Student: A leucine in one of the target's loops touches all three CDRs of this nanobody. The target is an NlpE-like protein from Tenacibaculum: MRKITLVLFLFTTVFSSIAQNREGSLFYSTVEKTDSIYKANVDIYEVGKIEYIQIQLVDENKNELASEMAQLINREGKYFLSFKNTEKPVYPENIELTLKNEYNEINYPQINIKLYDASLRILDYSQTVFY

The starting nanobody is: EVQLVESGGGLVQAGGSLRLSCAASGFTLSNYPVTWYRQAPGKEREWVAAIPTEMAPTYADSVKGRFTISRDNSKNTVYLQMNSLKPEDTAVYYCNVIDPSSAYPNVEYWGQGTQVTVSS

The predicted pose of the binder on its target:
């Protein structure tokens, strides 16, 4: 069975994305897993009070395995994503975030994307599980 | 056991300074965002300042330029340096620790608060 599943059609990235399901969702995201690398594309509809974006990898027991948090900075209508003292210009509708898994194969890895205001209160979030 | 203890409050004249401390025991504070709130009598609790783990602090507009939040990881403590104090800063000050490693909702811990009184 597994040997047959090594056919070239099994190169596909397992892909799952979940829009926030509460009224007035602030963003849409897609997350792709390729081997040990998770890439998210985030489309923020309205920046409003959003100050921070977190991408987080958890295992099936909800233990955090990796996380990155970046600051979304607005300078007179131009946006920058600040991470570890490095800034990049960004468009809020096309923010790319990447996590690399340093652990061995994990069951049902889950990517959380969380948006925070300046007081570090969560404004919105999404969860994507890879089966 | 997890505990947060605020200290450093007191009575000070307008224009004076105080430094508040939020000391943690039972966990490593440098791993978590820390936030200061304050509550004056008869008012709702309001946000003052926040310090994420690896990013610049943020401040409420009413305290920008006067207050500075900082960490001392060797003492497992977060500070709020308050300068140019005004009578309007009179409140009980609370520190709050947020654990963003939880999926949702975030787990939070609160201290018991320290009183700051600014006389005119």
């Amino acid at each position: 069975m597994r040997k047959i599943t090594l056919v070239l059609f099994l190169f596909t990235t397992v892909f799952s994305s979940i829009a926030q399901n509460r009224e007035g969702s602030l963003f849409y995201s897609t997350v792709e897993k390729t081997d040990s690398i998770y890439k998210a594309n985030v489309d923020i509809y309205e920046v409003g009070k959003i100050e921070y974006i977190q991408i987080q990898l958890v295992d099936e027991n909800k233990n955090e395995l990796a996380s990155e948090m970046a600051q979304l900075i607005n300078r007179e209508g131009k946006y920058f994503l600040s991470f570890k003292n490095t800034e990049k210009p960004v468009y809020p509708e096309n923010i790319e975030l990447t996590l690399k898994n340093e652990y061995n194969e994990i069951n049902y890895p889950q990517i959380n994307i969380k948006l925070y205001d300046a007081s570090l209160r969560i404004l919105d979030y999404s969860q994507t599980v890879f089966y | 056991e997890v505990q947060l203890v605020e200290s450093g409050g007191g009575l000070v004249q307008a224009g004076g300074s105080l430094r508040l401390s939020c000391a943690a025991s039972g966990f490593t504070l440098s791993n978590y965002p820390v936030t200061w709130y304050r509550q004056a009598p008869g008012k709702e609790r309001e946000w003052v300042a926040a310090i994420p783990t690896e990013m610049a602090p943020t401040y409420a507009d009413s305290v920008k330029g006067r207050f500075t939040i900082s960490r001392d990881n060797s003492k497992n403590t977060v500070y709020l340096q308050m300068n140019s104090l005004k009578p309007e800063d009179t409140a009980v000050y609370y520190c709050n620790v947020i654990d963003p490693s939880s999926a949702y909702p975030n787990v939070e811990y609160w201290g018991q608060g320290t009183q700051v009184t600014v006389s005119s």

Tutor: That is target L120, which meets binder P33, A50 and I98. Numbering runs sequentially along each chain and follows no antibody scheme. Every structure and mutation effect here is inferred by computation, not measured.

Student: The first candidate is M55V+P100L. In CDR2, M55 lies against target Y52, M69, A70 and Q71; in CDR3, P100's backbone hydrogen-bonds to target Q54, Q56 and K114. Is the prediction better, worse or a tie?

Tutor: A tie, so the starting design remains the template, our best so far. V55 keeps only target Y52 and Q71, while L100 loses the K114 bond but reaches M69 and Y116. Gains and losses may cancel.

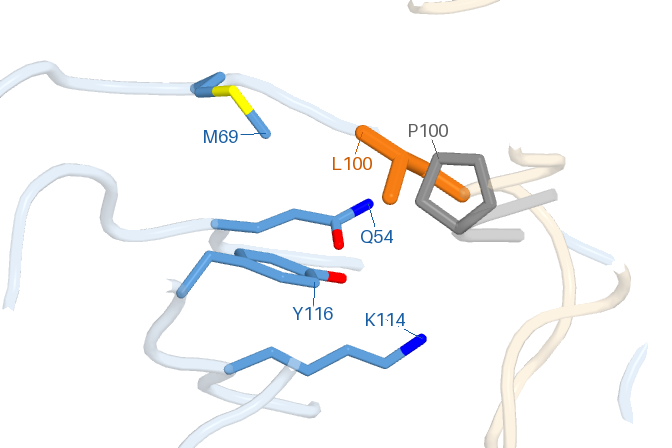
P100L beside target Q54, M69, K114 and Y116, with the old side chain gray, the new one orange and target residues blue. In every panel, a dashed line is a polar contact in that particular model; a bond that most other predictions lack is treated as absent in the text.

Student: In P52V+N106W, CDR2's P52 rests on target Y52, and CDR3's N106 bonds to target K114 and touches I122. Is predicted binding up, down or flat?

Tutor: Flat, and the template stays. V52 touches target Y52 and L120; W106 keeps I122 but loses the bond. New contacts elsewhere, including binder T35 with target L120, may compensate.

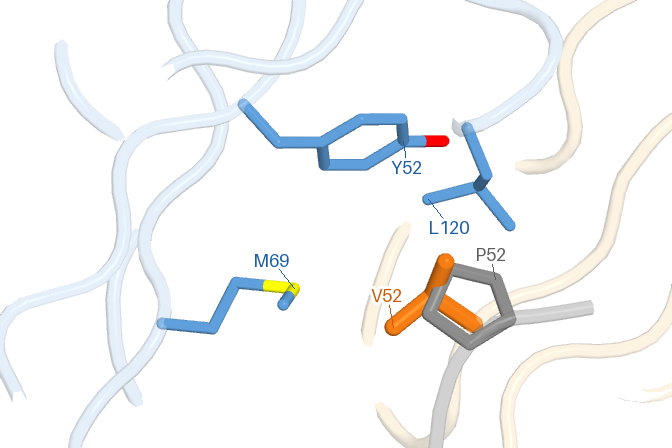
P52V beside target Y52, M69 and L120.

Student: P52I+T58H changes that proline and CDR2's T58, which touches target E51 and bonds to the A118 backbone. Is it expected to bind less well?

Tutor: Yes, far less well. No reliable binding geometry emerges. Larger side chains might crowd the interface, but neither mutation can be singled out.

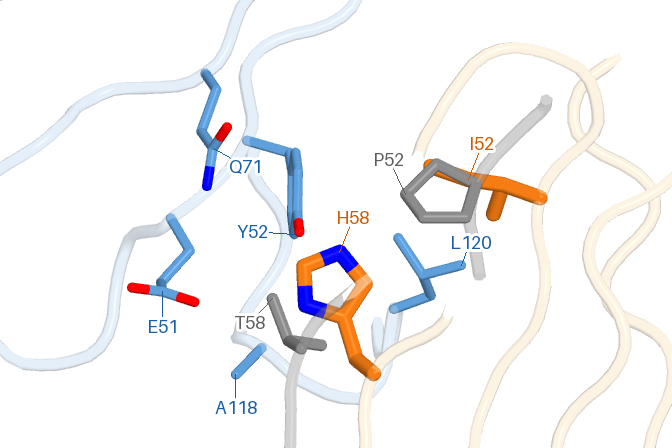
P52I+T58H beside target E51, Y52, Q71, A118 and L120.

Student: M55R replaces the methionine lying on target Y52 and M69. Is it a poorer binder in the predictions?

Tutor: Yes, much poorer, and its placement is uncertain. A charge may be unwelcome on that fairly nonpolar patch.

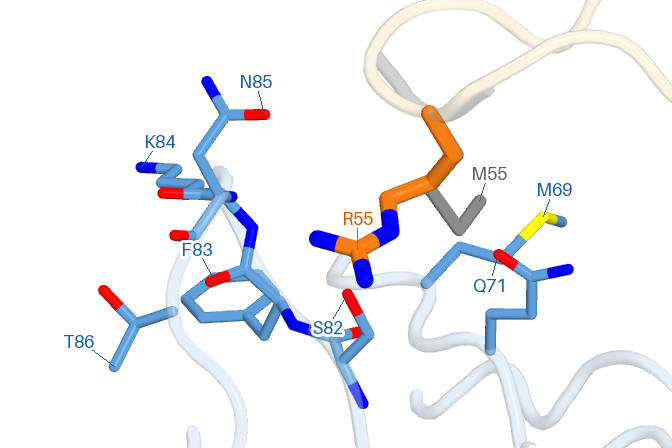
M55R laid onto the template's pose, near target M69, Q71, S82 and N85.

Student: Does P52T, at the proline against target Y52, represent a predicted improvement?

Tutor: No, a regression, with no dependable pose. Similarly shaped valine is tolerated alongside N106W, so threonine's polar hydroxyl may be the trouble.

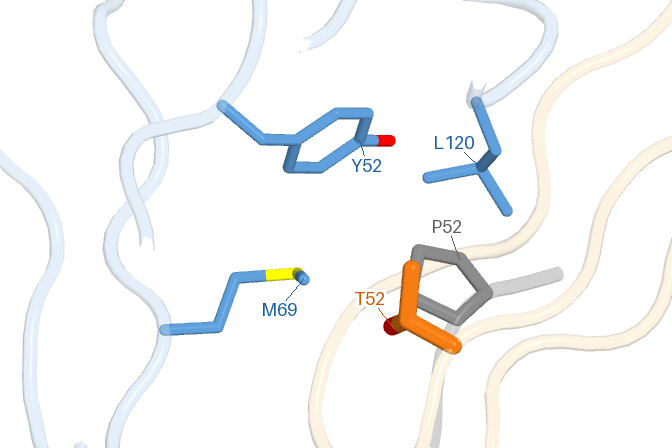
P52T beside target Y52, M69 and L120.

Student: P100L+Y104P changes the backbone-bonded P100 and CDR3's Y104, which leans on target Y125. Would modelled binding get worse or better?

Tutor: Better, and this becomes the template. L100 retains the backbone bonds and adds target M69 and Y116; P104 meets target N112, K114 and Y125. Leucine plausibly buries nonpolar surface while proline steadies the loop, but neither is tested alone.

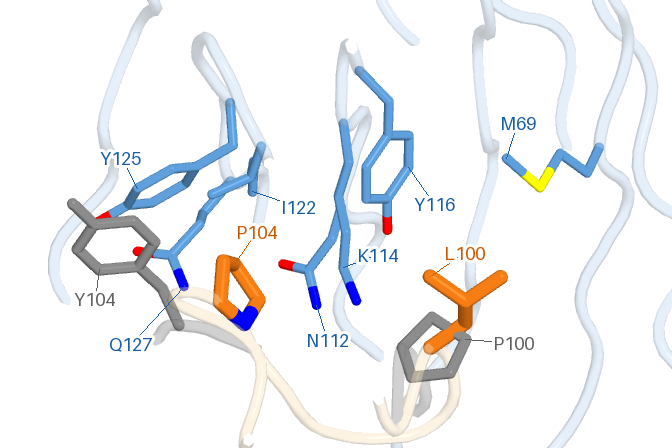
P100L+Y104P beside target M69, N112, K114, Y116 and Y125.

Student: L100F+S101T alters that leucine and neighbouring S101, which touches target E64 and bonds through its backbone to Q56. Better, worse or a tie, as computed?

Tutor: Worse. T101 keeps serine's contacts and F100 even adds target L120, so the contacts don't explain it.

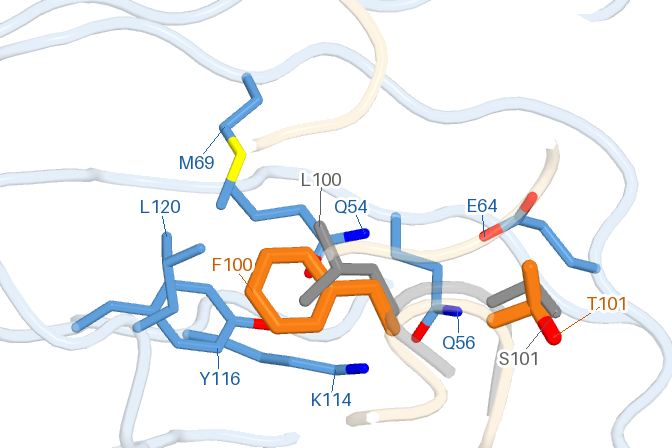
L100F+S101T beside target Q56, E64, M69, Y116 and L120.

Student: T58S trims the threonine bonded to target A118's backbone. Does expected binding go up, down or stay flat?

Tutor: Up, and S58 joins the template. The bond persists, so contacts offer no explanation. Perhaps dropping the methyl lets the hydroxyl settle more comfortably.

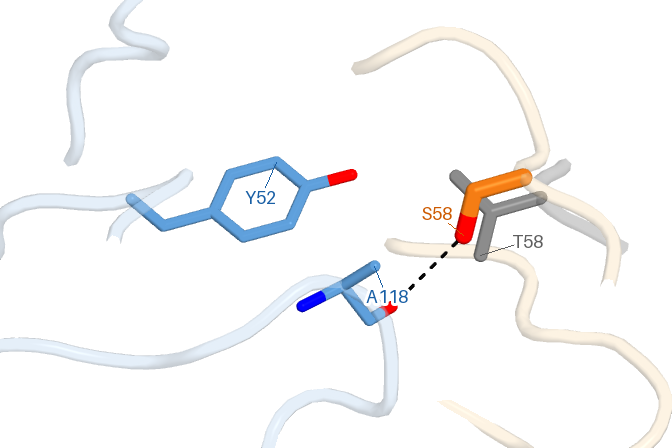
T58S beside target Y52 and A118.

Student: N106D changes an asparagine now hydrogen-bonded to target K114 and Y116. Is it predicted to bind less well?

Tutor: Yes, by a wide margin, although D106 forms a salt bridge with K114 and still bonds to Y116. Stripping water from a carboxylate may cost more than that pairing repays.

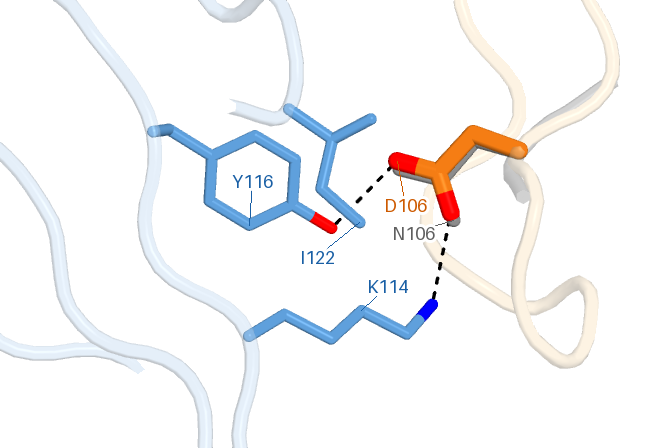
N106D beside target K114, Y116 and I122.

Student: S101H+P105G replaces the serine by target E64 and a CDR3 proline that grazes target Y125. Is the modelled binder poorer?

Tutor: Yes, much poorer. H101 gains a bond to E64, but binder L100 loses its bond to target K114, and P104 trades packing on target N112 and K114 for a backbone bond. Histidine's bulk or glycine's flexibility could unsettle the loop.

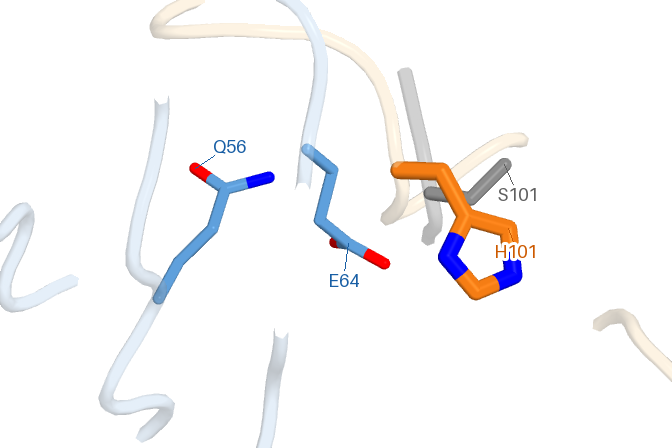
S101H beside target Q56 and E64.

Student: P57S changes a CDR2 proline with no lasting target contact. Is that a computed improvement?

Tutor: No, a step back. Serine finds no stable contact either, so the cost may be lost loop rigidity.

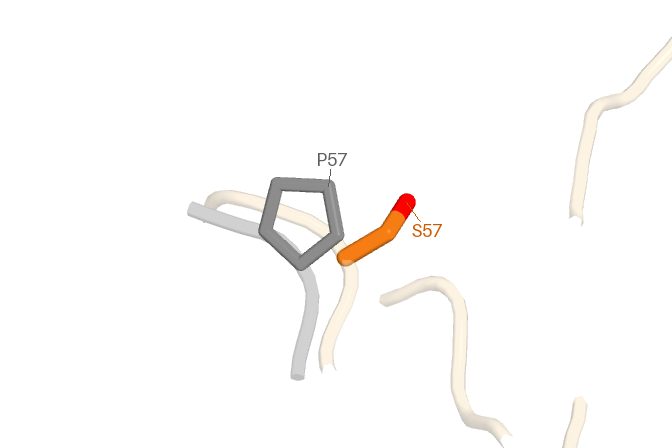
P57S, with no target residue close enough to draw.

Student: CDR1's T35 just brushes target S119. Would T35N make predicted binding worse or better?

Tutor: Worse. N35 touches S119 and bonds to its backbone, but binder S58 loses its bond to target A118, apparently a poor exchange.

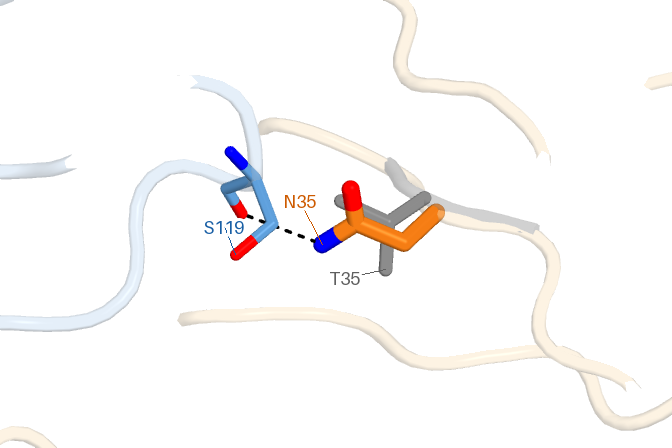
T35N beside target S119.

Student: How would you tag the prediction for S101N, at the serine meeting target Q56 and E64: better, worse or tie?

Tutor: Far worse. The contacts are unchanged and don't explain it; this position may have little room.

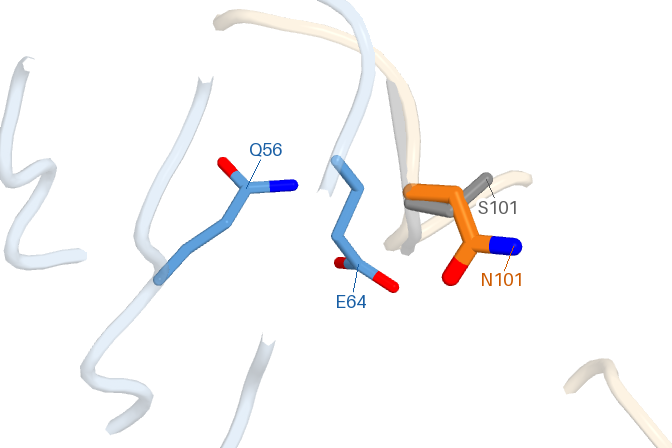
S101N beside target Q56 and E64.

Student: In S102H+P105D, CDR3's S102 bonds through its backbone to target Q56 and K114, and P105 skims target Y125. Is computed binding up, down or flat?

Tutor: Flat, so neither is kept. H102 preserves those bonds, which need no particular side chain, and D105 hardly reaches target I122. Both side chains seem peripheral.

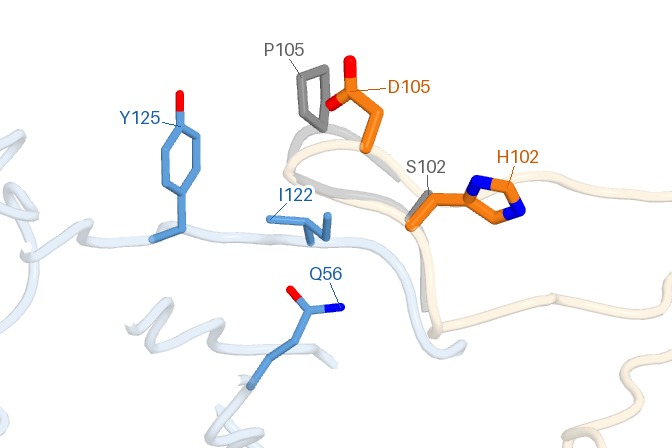
S102H+P105D beside target Q56, I122 and Y125.

Student: L100F alone replaces the leucine on target M69 and Y116. Is it expected to bind less well than the template?

Tutor: Yes, far less well, despite keeping both and adding target L120. The rigid ring presumably fits less comfortably than leucine, though the contacts don't show why.

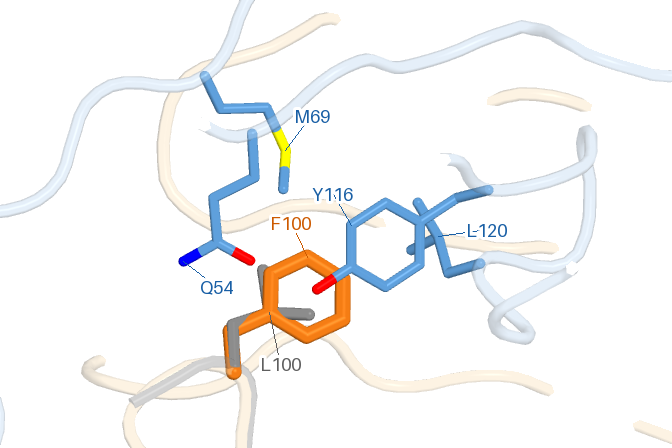
L100F beside target Q54, M69, Y116 and L120.

Student: A56M+P57S changes a CDR2 alanine that grazes target Y52 and the proline without lasting contacts. Is it a poorer binder, as modelled?

Tutor: No, a far better one, and it becomes the template. The pose shifts: M56 covers target Y52, M69, A70 and Q71, while binder M55 leaves Y52 and M69. S57's backbone bonds to target Q71, and S58 gains bonds to Y52. Since P57S alone hurts, methionine probably drives the gain, possibly helped by serine's freer backbone.

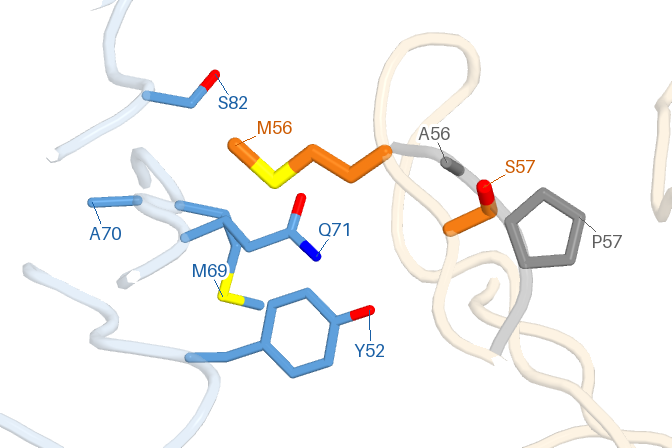
A56M+P57S beside target Y52, M69, A70, Q71 and S82.

Student: Which design is best overall?

Tutor: The one carrying A56M+P57S+T58S+P100L+Y104P, predicted to bind far better than the start, with a confidently modelled interface: EVQLVESGGGLVQAGGSLRLSCAASGFTLSNYPVTWYRQAPGKEREWVAAIPTEMMSSYADSVKGRFTISRDNSKNTVYLQMNSLKPEDTAVYYCNVIDLSSAPPNVEYWGQGTQVTVSS

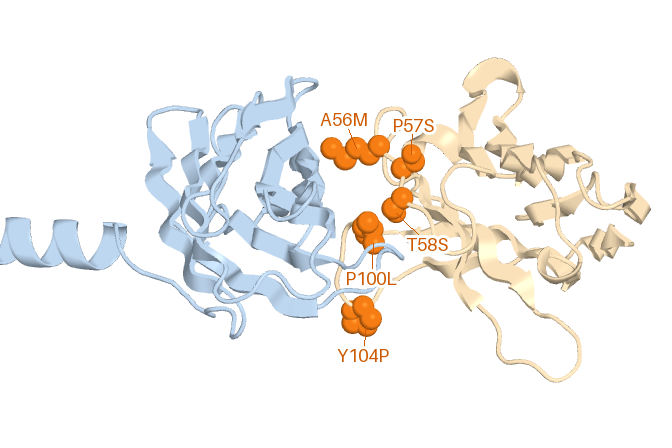
The final complex, with the target pale blue, the binder pale orange and the mutated side chains as orange spheres.

Student: So what does this target want from a binder?

Tutor: The predictions favor nonpolar cover for target L120 from binder P33, A50, P52 and I98, with framework W47 against target A118 and S119. In CDR2, they favor methionine at 56, paired with serine at 57, over target Y52, M69 and Q71, plus a small hydroxyl at 58 bonding to Y52 and A118. In CDR3, they favor leucine at 100 against target Y116, together with proline at 104, and serine at 101, keeping backbone bonds to target K114 and Q56.

They disfavor asparagine at binder positions 35 or 101, threonine at 52, arginine at 55, phenylalanine at 100 and aspartate at 106, even where these add contacts.